The target was the bacterial outer membrane lipoprotein Blc: MSPAYPVLVALVWLTACASPMPQPLPTVGAVDLQRYAGTWYEIARLPNRFQSMCASDVRAHYAPEDGAIAVVNSCRTGDGKLERAEGVAHVVAGSAGSKLRVSFFRPFYGDYWILALDPDYRWVLVGEPAGRYAWVLARAPELDDATLARLLARADALGFARQAFVRTPHTGH

The starting binder was a nanobody, numbered here sequentially along its chain: QLQLVESGGGLVQAGGSMRLSCAASRNIEDYGMGWHRQAPGKQRELVAKIFGDRTDYADSVKGRFTISRDNTKNTVYLQMNSLKVEDTAVYYCAAKTAMSSESYWGQGTQVTVSS

Backbone model:
Amino acid sequence: MSPAYPVLVALVWLTACASPMPQPLPTVGAVDLQRYAGTWYEIARLPNRFQSMCASDVRAHYAPEDGAIAVVNSCRTGDGKLERAEGVAHVVAGSAGSKLRVSFFRPFYGDYWILALDPDYRWVLVGEPAGRYAWVLARAPELDDATLARLLARADALGFARQAFVRTPHTGH
Amino acid sequence: QLQLVESGGGLVQAGGSMRLSCAASRNIEDYGMGWHRQAPGKQRELVAKIFGDRTDYADSVKGRFTISRDNTKNTVYLQMNSLKVEDTAVYYCAAKTAMSSESYWGQGTQVTVSS
């Protein structure tokens, strides 16, 4: 009875719902990218190899322009040299500014998701959906311990390795 | 500071194959890596790029060349198949990060394709 097989396949549908893609990493609802623009100091990060030369003073600068966002990263190396790199970011359609794609090595882009943002745009938690990278950024080269602890607890609740975060020193230059 | 050393160049007959290696002085997993080449009297041109497991190729080498890497050996490879006389050049390895405007370059290795 061939028709009985379609009914059995329908019952298998209930079990097929058991392995959808993992829940996406939630982001903030909307970001005003004009307010987000300007300089952000890195306060803490998950360690990554592309920043391994950076000893201190890690910063990012974002400038919206002509449907894109100009990105400038900088840091100071252990021997005092200033490193700078220019990149570009684009808003993911439909994300209301909460998800960006960033490139410093075209044609390859990485995910930049705004996971928590101060109502006054003074601090932010940024990550990417596989949990490999995350940053706490602020408008000043320091952030109070209570706020940082709250952001690291938020990162932990989202699945990031909270205990792996390292603090970023700033020399005031 | 990242240092890059190319090897594997030499003389090869047209239609042959050759593999270039680029040894890095440190872990390259999060670097954008690439191969460029410069023929006599020509400007340096991009051949291939790799970032993570994603690759991109110049049109002139698509289907003949393959870029790959082995992060455990800090090495990037360029497998060159179906070589043509026009592939004759000095081949350079390059690296770039999200934190530096300057690319790191190797010294180059000569590839000569004879017919």

The site combined target loops bearing Arg49, Phe50, Met53, Phe104, Phe105 and Phe108 with strands around Asn73 and Arg84. The binder's CDR1 and CDR2 met the loops, while CDR3 also reached the strands. All structures and binding effects described here, however plausible, were predicted rather than measured. Each variant was made from, and compared with, the best design so far, called the working design.

## Variant 1: D30G, A98E, S100D

Binder Asp30 touched target Arg49, Phe50 and Tyr133. Binder Ala98 met target Phe50, Phe104 and Asn73, and binder Ser100 hydrogen-bonded to target Glu83. The predicted effect was strongly negative, and no reliable binding geometry emerged. Placing carboxylates beside aromatic rings and an acid may have been costly, although no mutation was tested alone.

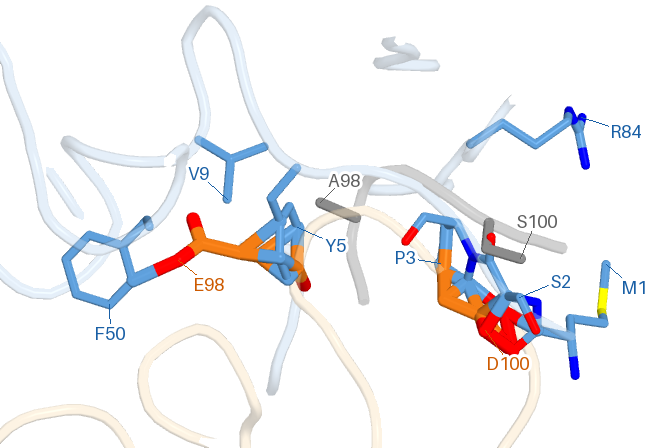
A98E and S100D are shown with target residues including Phe50 and Arg84, with old side chains gray, new ones orange and the target blue. In every panel, a dashed line is a polar contact in that particular model; a bond that most other predictions lack is treated as absent in the text.

## Variant 2: A98L

Binder Ala98 rested against target Phe50 and Phe104, its backbone hydrogen-bonded to target Asn73. The mutation was expected to enhance affinity and entered the working design. Leucine kept the aromatic contacts, probably filling the hydrophobic space more fully. This apparently outweighed losing the Asn73 bond, binder Asn27's contacts with target Arg49, and binder Asp30's bond to target Tyr133.

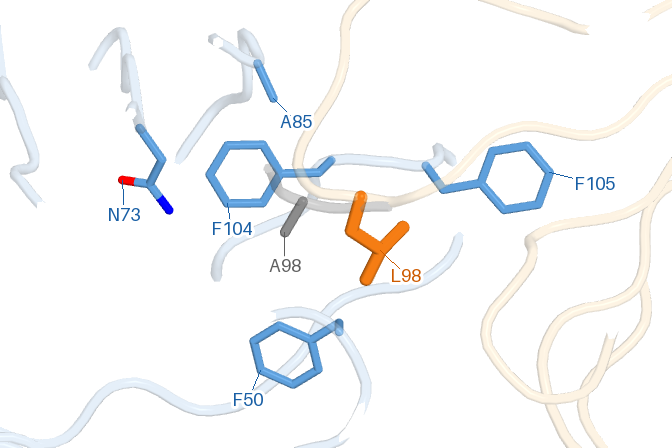
A98L is shown with target Phe50, Asn73, Phe104 and Phe105.

## Variant 3: M99F, S100G

Binder Met99 lay against target Met53, Cys54 and Asn73 through Cys75, while binder Ser100 bonded to target Glu83. This variant was expected to be a weaker binder. Phenylalanine kept methionine's neighbors and added target Gln51, glycine bonded instead to the target Arg84 backbone, and binder Glu102 lost its salt bridge to target Lys81. A poorly fitting ring or the lost polar contacts could have been responsible.

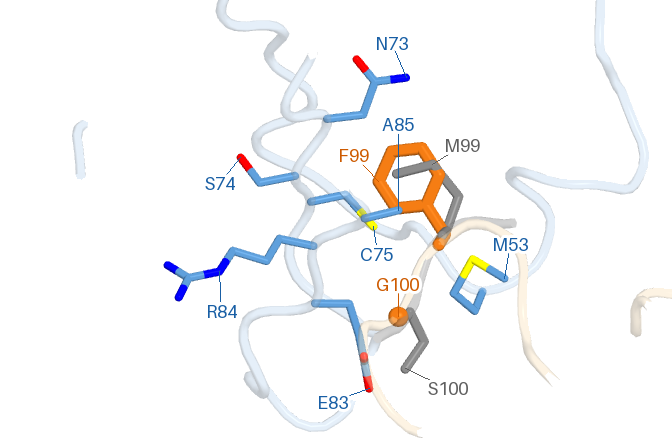
M99F and S100G appear with target Met53, Asn73, Glu83 and Arg84.

## Variant 4: G52E, D56A

In CDR2, Gly52 had no lasting contact, and Asp56 lay against target Pro107 and Phe108. The predicted effect was positive, and both mutations were kept. Binder Glu52 grazed target Phe50 and Tyr133, alanine preserved the aspartate's contacts, and binder Lys96 gained a hydrogen bond to the target Phe104 backbone. Removing an acid from a nonpolar surface may have helped, but either mutation could have contributed.

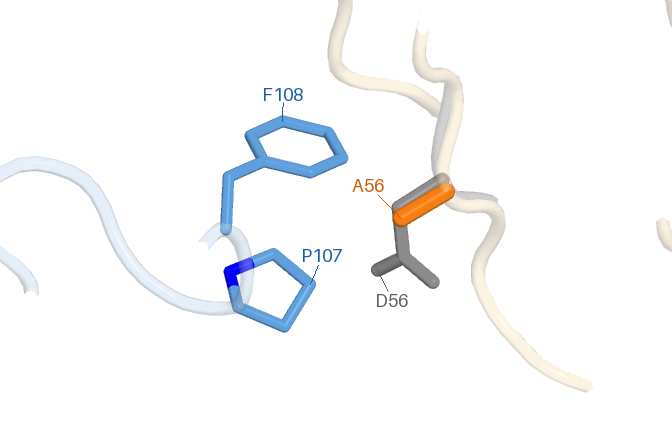
D56A is shown with target Pro107 and Phe108.

## Variant 5: R54G, L98P

Binder Arg54 touched target Phe108 and bonded to the target Tyr109 backbone; binder Leu98 met target Phe50 and Phe104. The pair was expected to reduce affinity. Glycine only brushed Phe108, proline kept only Phe50, and binder Lys96 lost its backbone partner. Both replacements probably left the aromatic patch less well covered, and proline may also have strained CDR3.

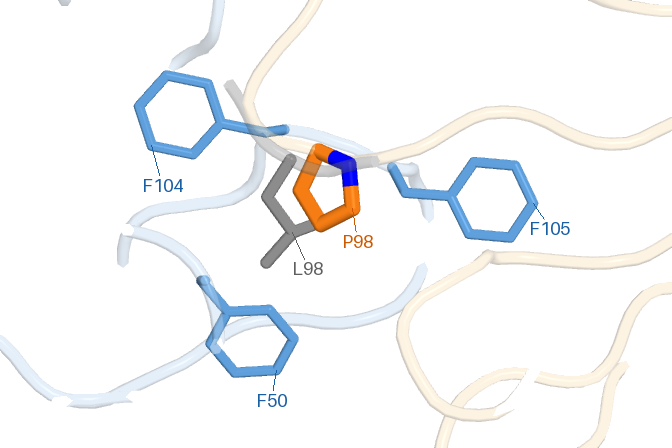
L98P appears with target Phe50, Phe104 and Phe105.

## Variant 6: S103Y

Ser103, in CDR3, had no persistent target partner. The variant was expected to be a stronger binder and became the working design. Tyrosine reached target Phe105, and binder Ser101 gained a bond to the target Glu86 backbone as binder Ser100 released target Glu83. A larger side chain may have settled the loop differently, so the ring contact was not necessarily the cause.

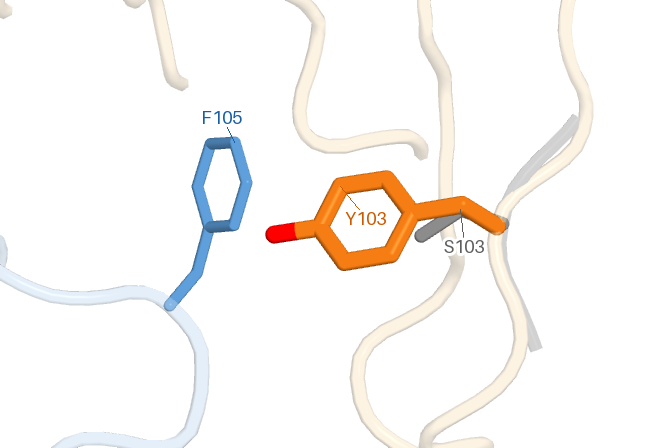
S103Y is shown with target Phe105.

## Variant 7: D30F, F51L, S101D

Binder Asp30 formed a salt bridge with target Arg49, binder Phe51 touched target Phe50, Phe105 and Phe108, and binder Ser101 bonded to the backbones of target Arg84 and Glu86. Together the mutations were expected to enhance affinity, and all were carried forward.

Binder Phe30 lay against target Arg49 and Phe50, and binder Leu51 retained its aromatic neighbors. Binder Asp101 kept the backbone bonds and pressed against target Ala85 and Glu86, despite the latter's like charge. Binder Glu52 settled against target Phe50, binder Leu98 reached target Phe105, and the bond to target Glu83 returned. Better coverage of the aromatic patch was a plausible explanation, though the contributions could not be separated.

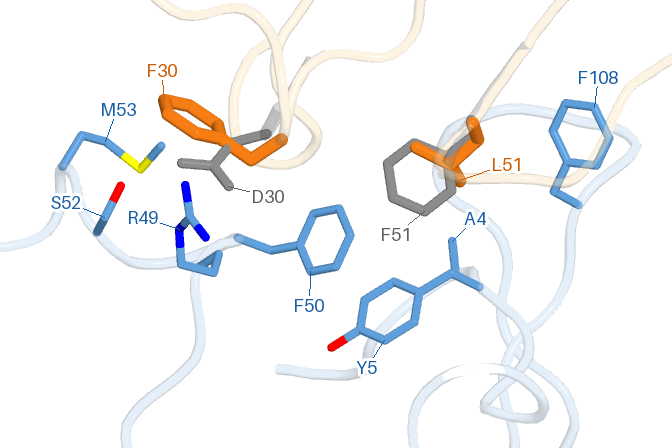
F51L and D30F appear with target Arg49, Phe50 and Phe108, with the old binder superimposed on the new pose.

## Variant 8: F30Y

Phe30, in CDR1, touched target Arg49 and Phe50. The predicted effect was neutral, so phenylalanine stayed. Tyrosine kept those contacts and added target Met53, suggesting that its hydroxyl was accommodated but offered little.

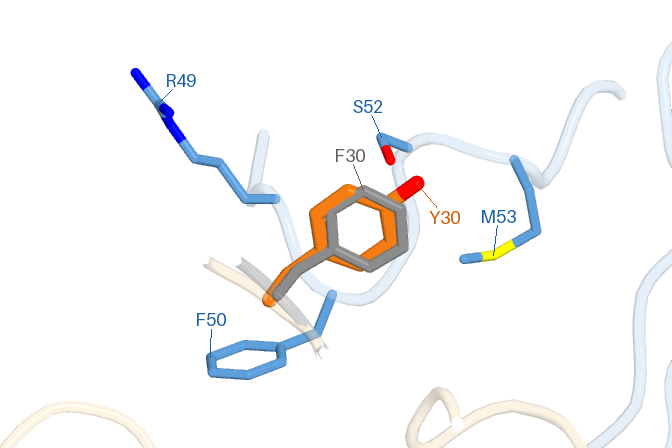
F30Y is shown with target Arg49, Phe50 and Met53.

## Variant 9: G32F

Gly32, also in CDR1, only grazed target Phe105. The mutation was expected to reduce affinity sharply. The new ring reached target Phe50, Phe104 and Phe105, but binder Lys96 lost its hydrogen bond, binder Leu98 left target Phe105, and binder Asp101 lost its packing against target Glu86. The added bulk probably crowded neighbors that already fitted well.

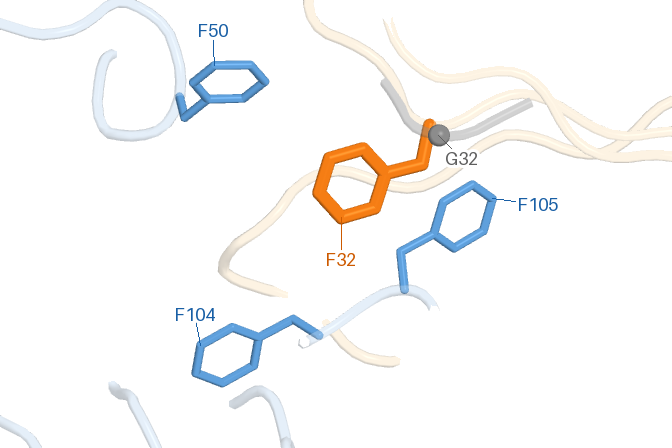
G32F appears with target Phe50, Phe104 and Phe105.

## Variant 10: R54M, D101Q

Binder Arg54 leaned on target Phe108, and binder Asp101 ran alongside target Arg84 through Glu86. This variant was expected to be a much weaker binder. Yet methionine still touched Phe108, and glutamine kept the backbone bonds, shedding only the Ala85 contact and the close approach of like charges. The contacts did not explain so large a change.

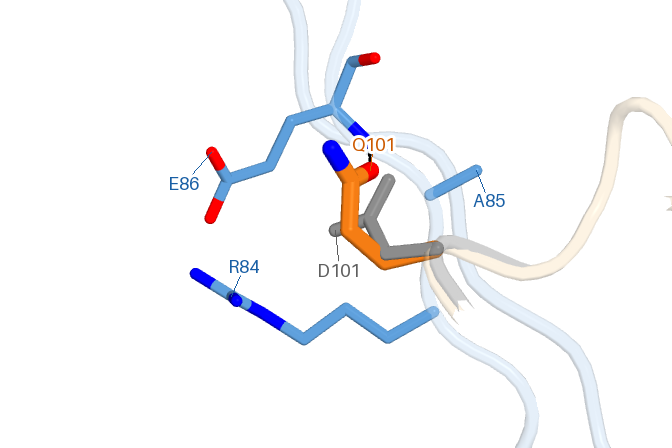
D101Q is shown with target Arg84, Ala85 and Glu86.

## Variant 11: L51A

Leu51, in CDR2, sat among target Phe50, Phe105 and Phe108. Shortening it had a negative predicted effect. Alanine no longer reached Phe50, suggesting that this position needed enough hydrophobic bulk to span the target's loops.

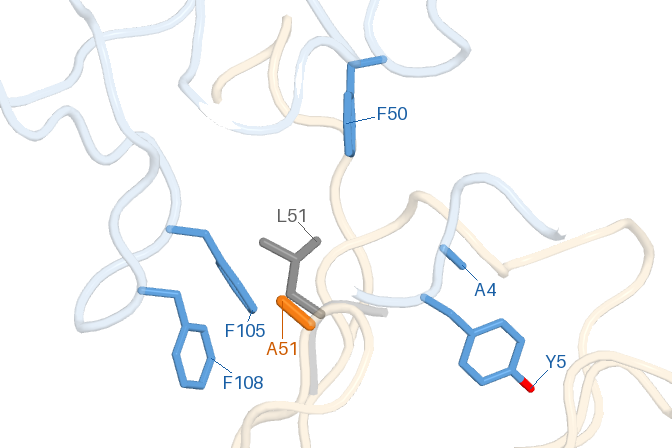
L51A appears with target Phe50, Phe105 and Phe108.

## Variant 12: E52F, M99F

Binder Glu52 touched target Phe50. Binder Met99 nestled among target Met1, Met53, Cys54 and Asn73 through Cys75, and shared a backbone hydrogen bond with target Arg84. The mutations were expected to reduce affinity. Binder Phe52 preserved the old contact, but binder Phe99 retained only target Met53. As in variant 3, a rigid ring may have fitted less well than flexible methionine, although neither variant isolated M99F.

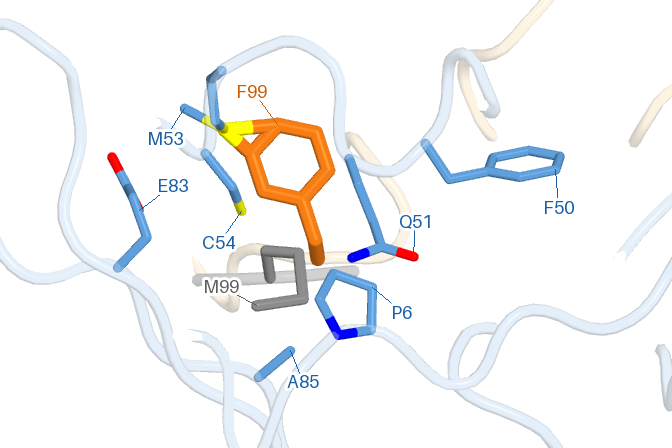
M99F is shown with target Phe50, Met53 and Cys54.

## Variant 13: Y103H

Binder Tyr103 rested on target Phe105. Predicted affinity was essentially unchanged, and tyrosine stayed. Histidine made no lasting contact, which suggested that touching Phe105 from this position was dispensable.

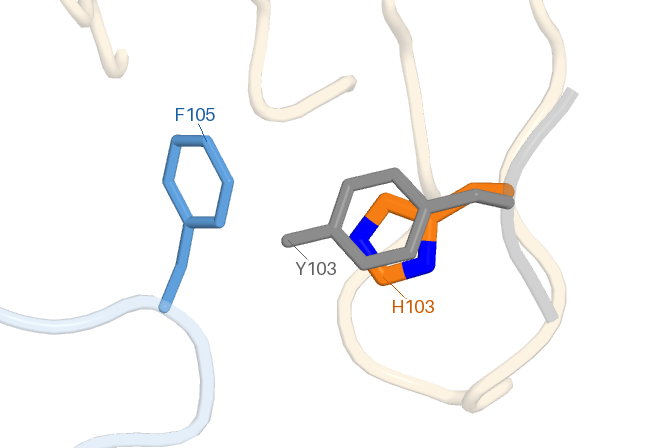
Y103H appears with target Phe105.

## Variant 14: E52A, D53E, D101I

Binder Glu52 touched target Phe50, binder Asp53 had no regular partner, and binder Asp101 followed target Arg84 through Glu86. The predicted effect was negative. Neither new CDR2 residue held a contact. Isoleucine kept the Arg84 backbone bond but lost the bond to Glu86, and binder Ser100 released target Glu83. Lost packing or lost hydrogen bonds could each have mattered.

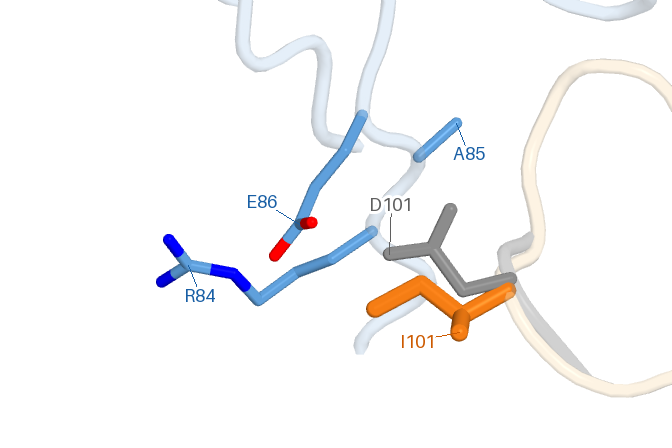
D101I is shown with target Arg84, Ala85 and Glu86.

## Variant 15: L51R, K96L, Y103I

Binder Leu51, Lys96 and Tyr103 all touched target Phe105, and the lysine also bonded to the target Phe104 backbone. The variant was expected to be a far weaker binder, and it could not be placed reliably on Blc. Burying arginine among phenylalanines or removing the lysine's bond might have disrupted the interface.

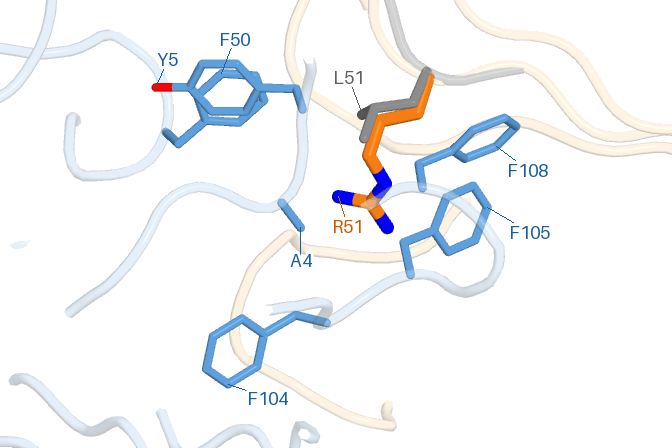
L51R appears with target Phe50, Phe105 and Phe108, with the variant superimposed on the earlier design's pose.

## Variant 16: F30I, A56K, Y103I

Binder Phe30 met target Arg49 and Phe50, binder Ala56 met target Pro107 and Phe108, and binder Tyr103 met target Phe105. The predicted effect was negligible, leaving the working design in place. Binder Ile30 kept only Arg49, lysine preserved alanine's contacts, and binder Ile103 and Leu98 did not reach Phe105. A new salt bridge between binder Glu52 and target Arg49 may have offset the lost packing.

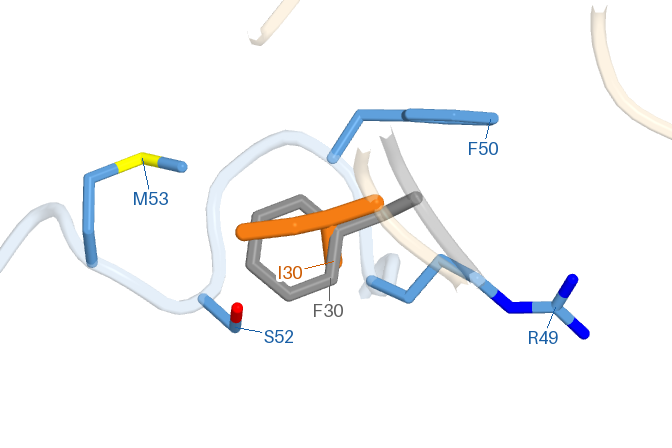
F30I is shown with target Arg49, Phe50 and Met53.

## The final design

The best design overall was variant 7, carrying D30F, F51L, G52E, D56A, A98L, S101D and S103Y. Its interface was modelled with confidence, and it was expected to be a much stronger binder than the starting nanobody.

Its sequence was: QLQLVESGGGLVQAGGSMRLSCAASRNIEFYGMGWHRQAPGKQRELVAKILEDRTAYADSVKGRFTISRDNTKNTVYLQMNSLKVEDTAVYYCAAKTLMSDEYYWGQGTQVTVSS

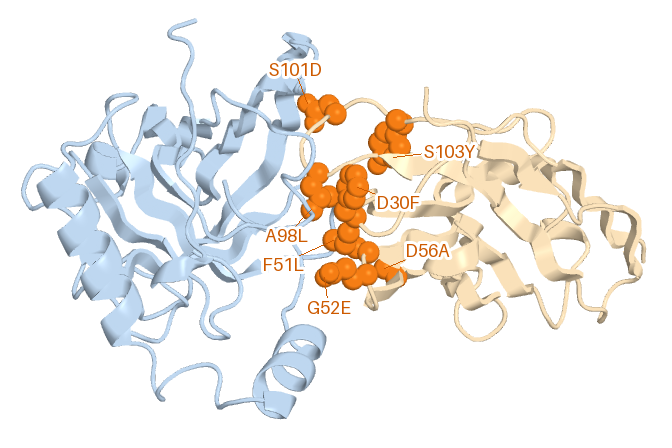
The whole complex shows the target in pale blue and the binder in pale orange, with side chains that differ from the start as orange spheres.

The predictions favored a binder that covered Blc's phenylalanine patch with well-sized hydrophobic side chains, most clearly leucines at binder positions 51 and 98, with Gly32 leaving room for them. Along the target strands, they favored flexible Met99 and the small hydrogen-bonding residues Ser100 and Asp101 in the binder. That evidence came from combined mutations, as did the case for keeping binder Glu52, Arg54 and Lys96. Binder positions 30, 56 and 103 were more permissive: 30 accepted aromatic residues or isoleucine, 56 alanine or lysine, and 103 several residues larger than serine.

The predictions argued against a bulky ring at binder position 32 and against shortening position 51. Less directly, they disfavored charge at 51 or 98, proline at 98 and phenylalanine at 99.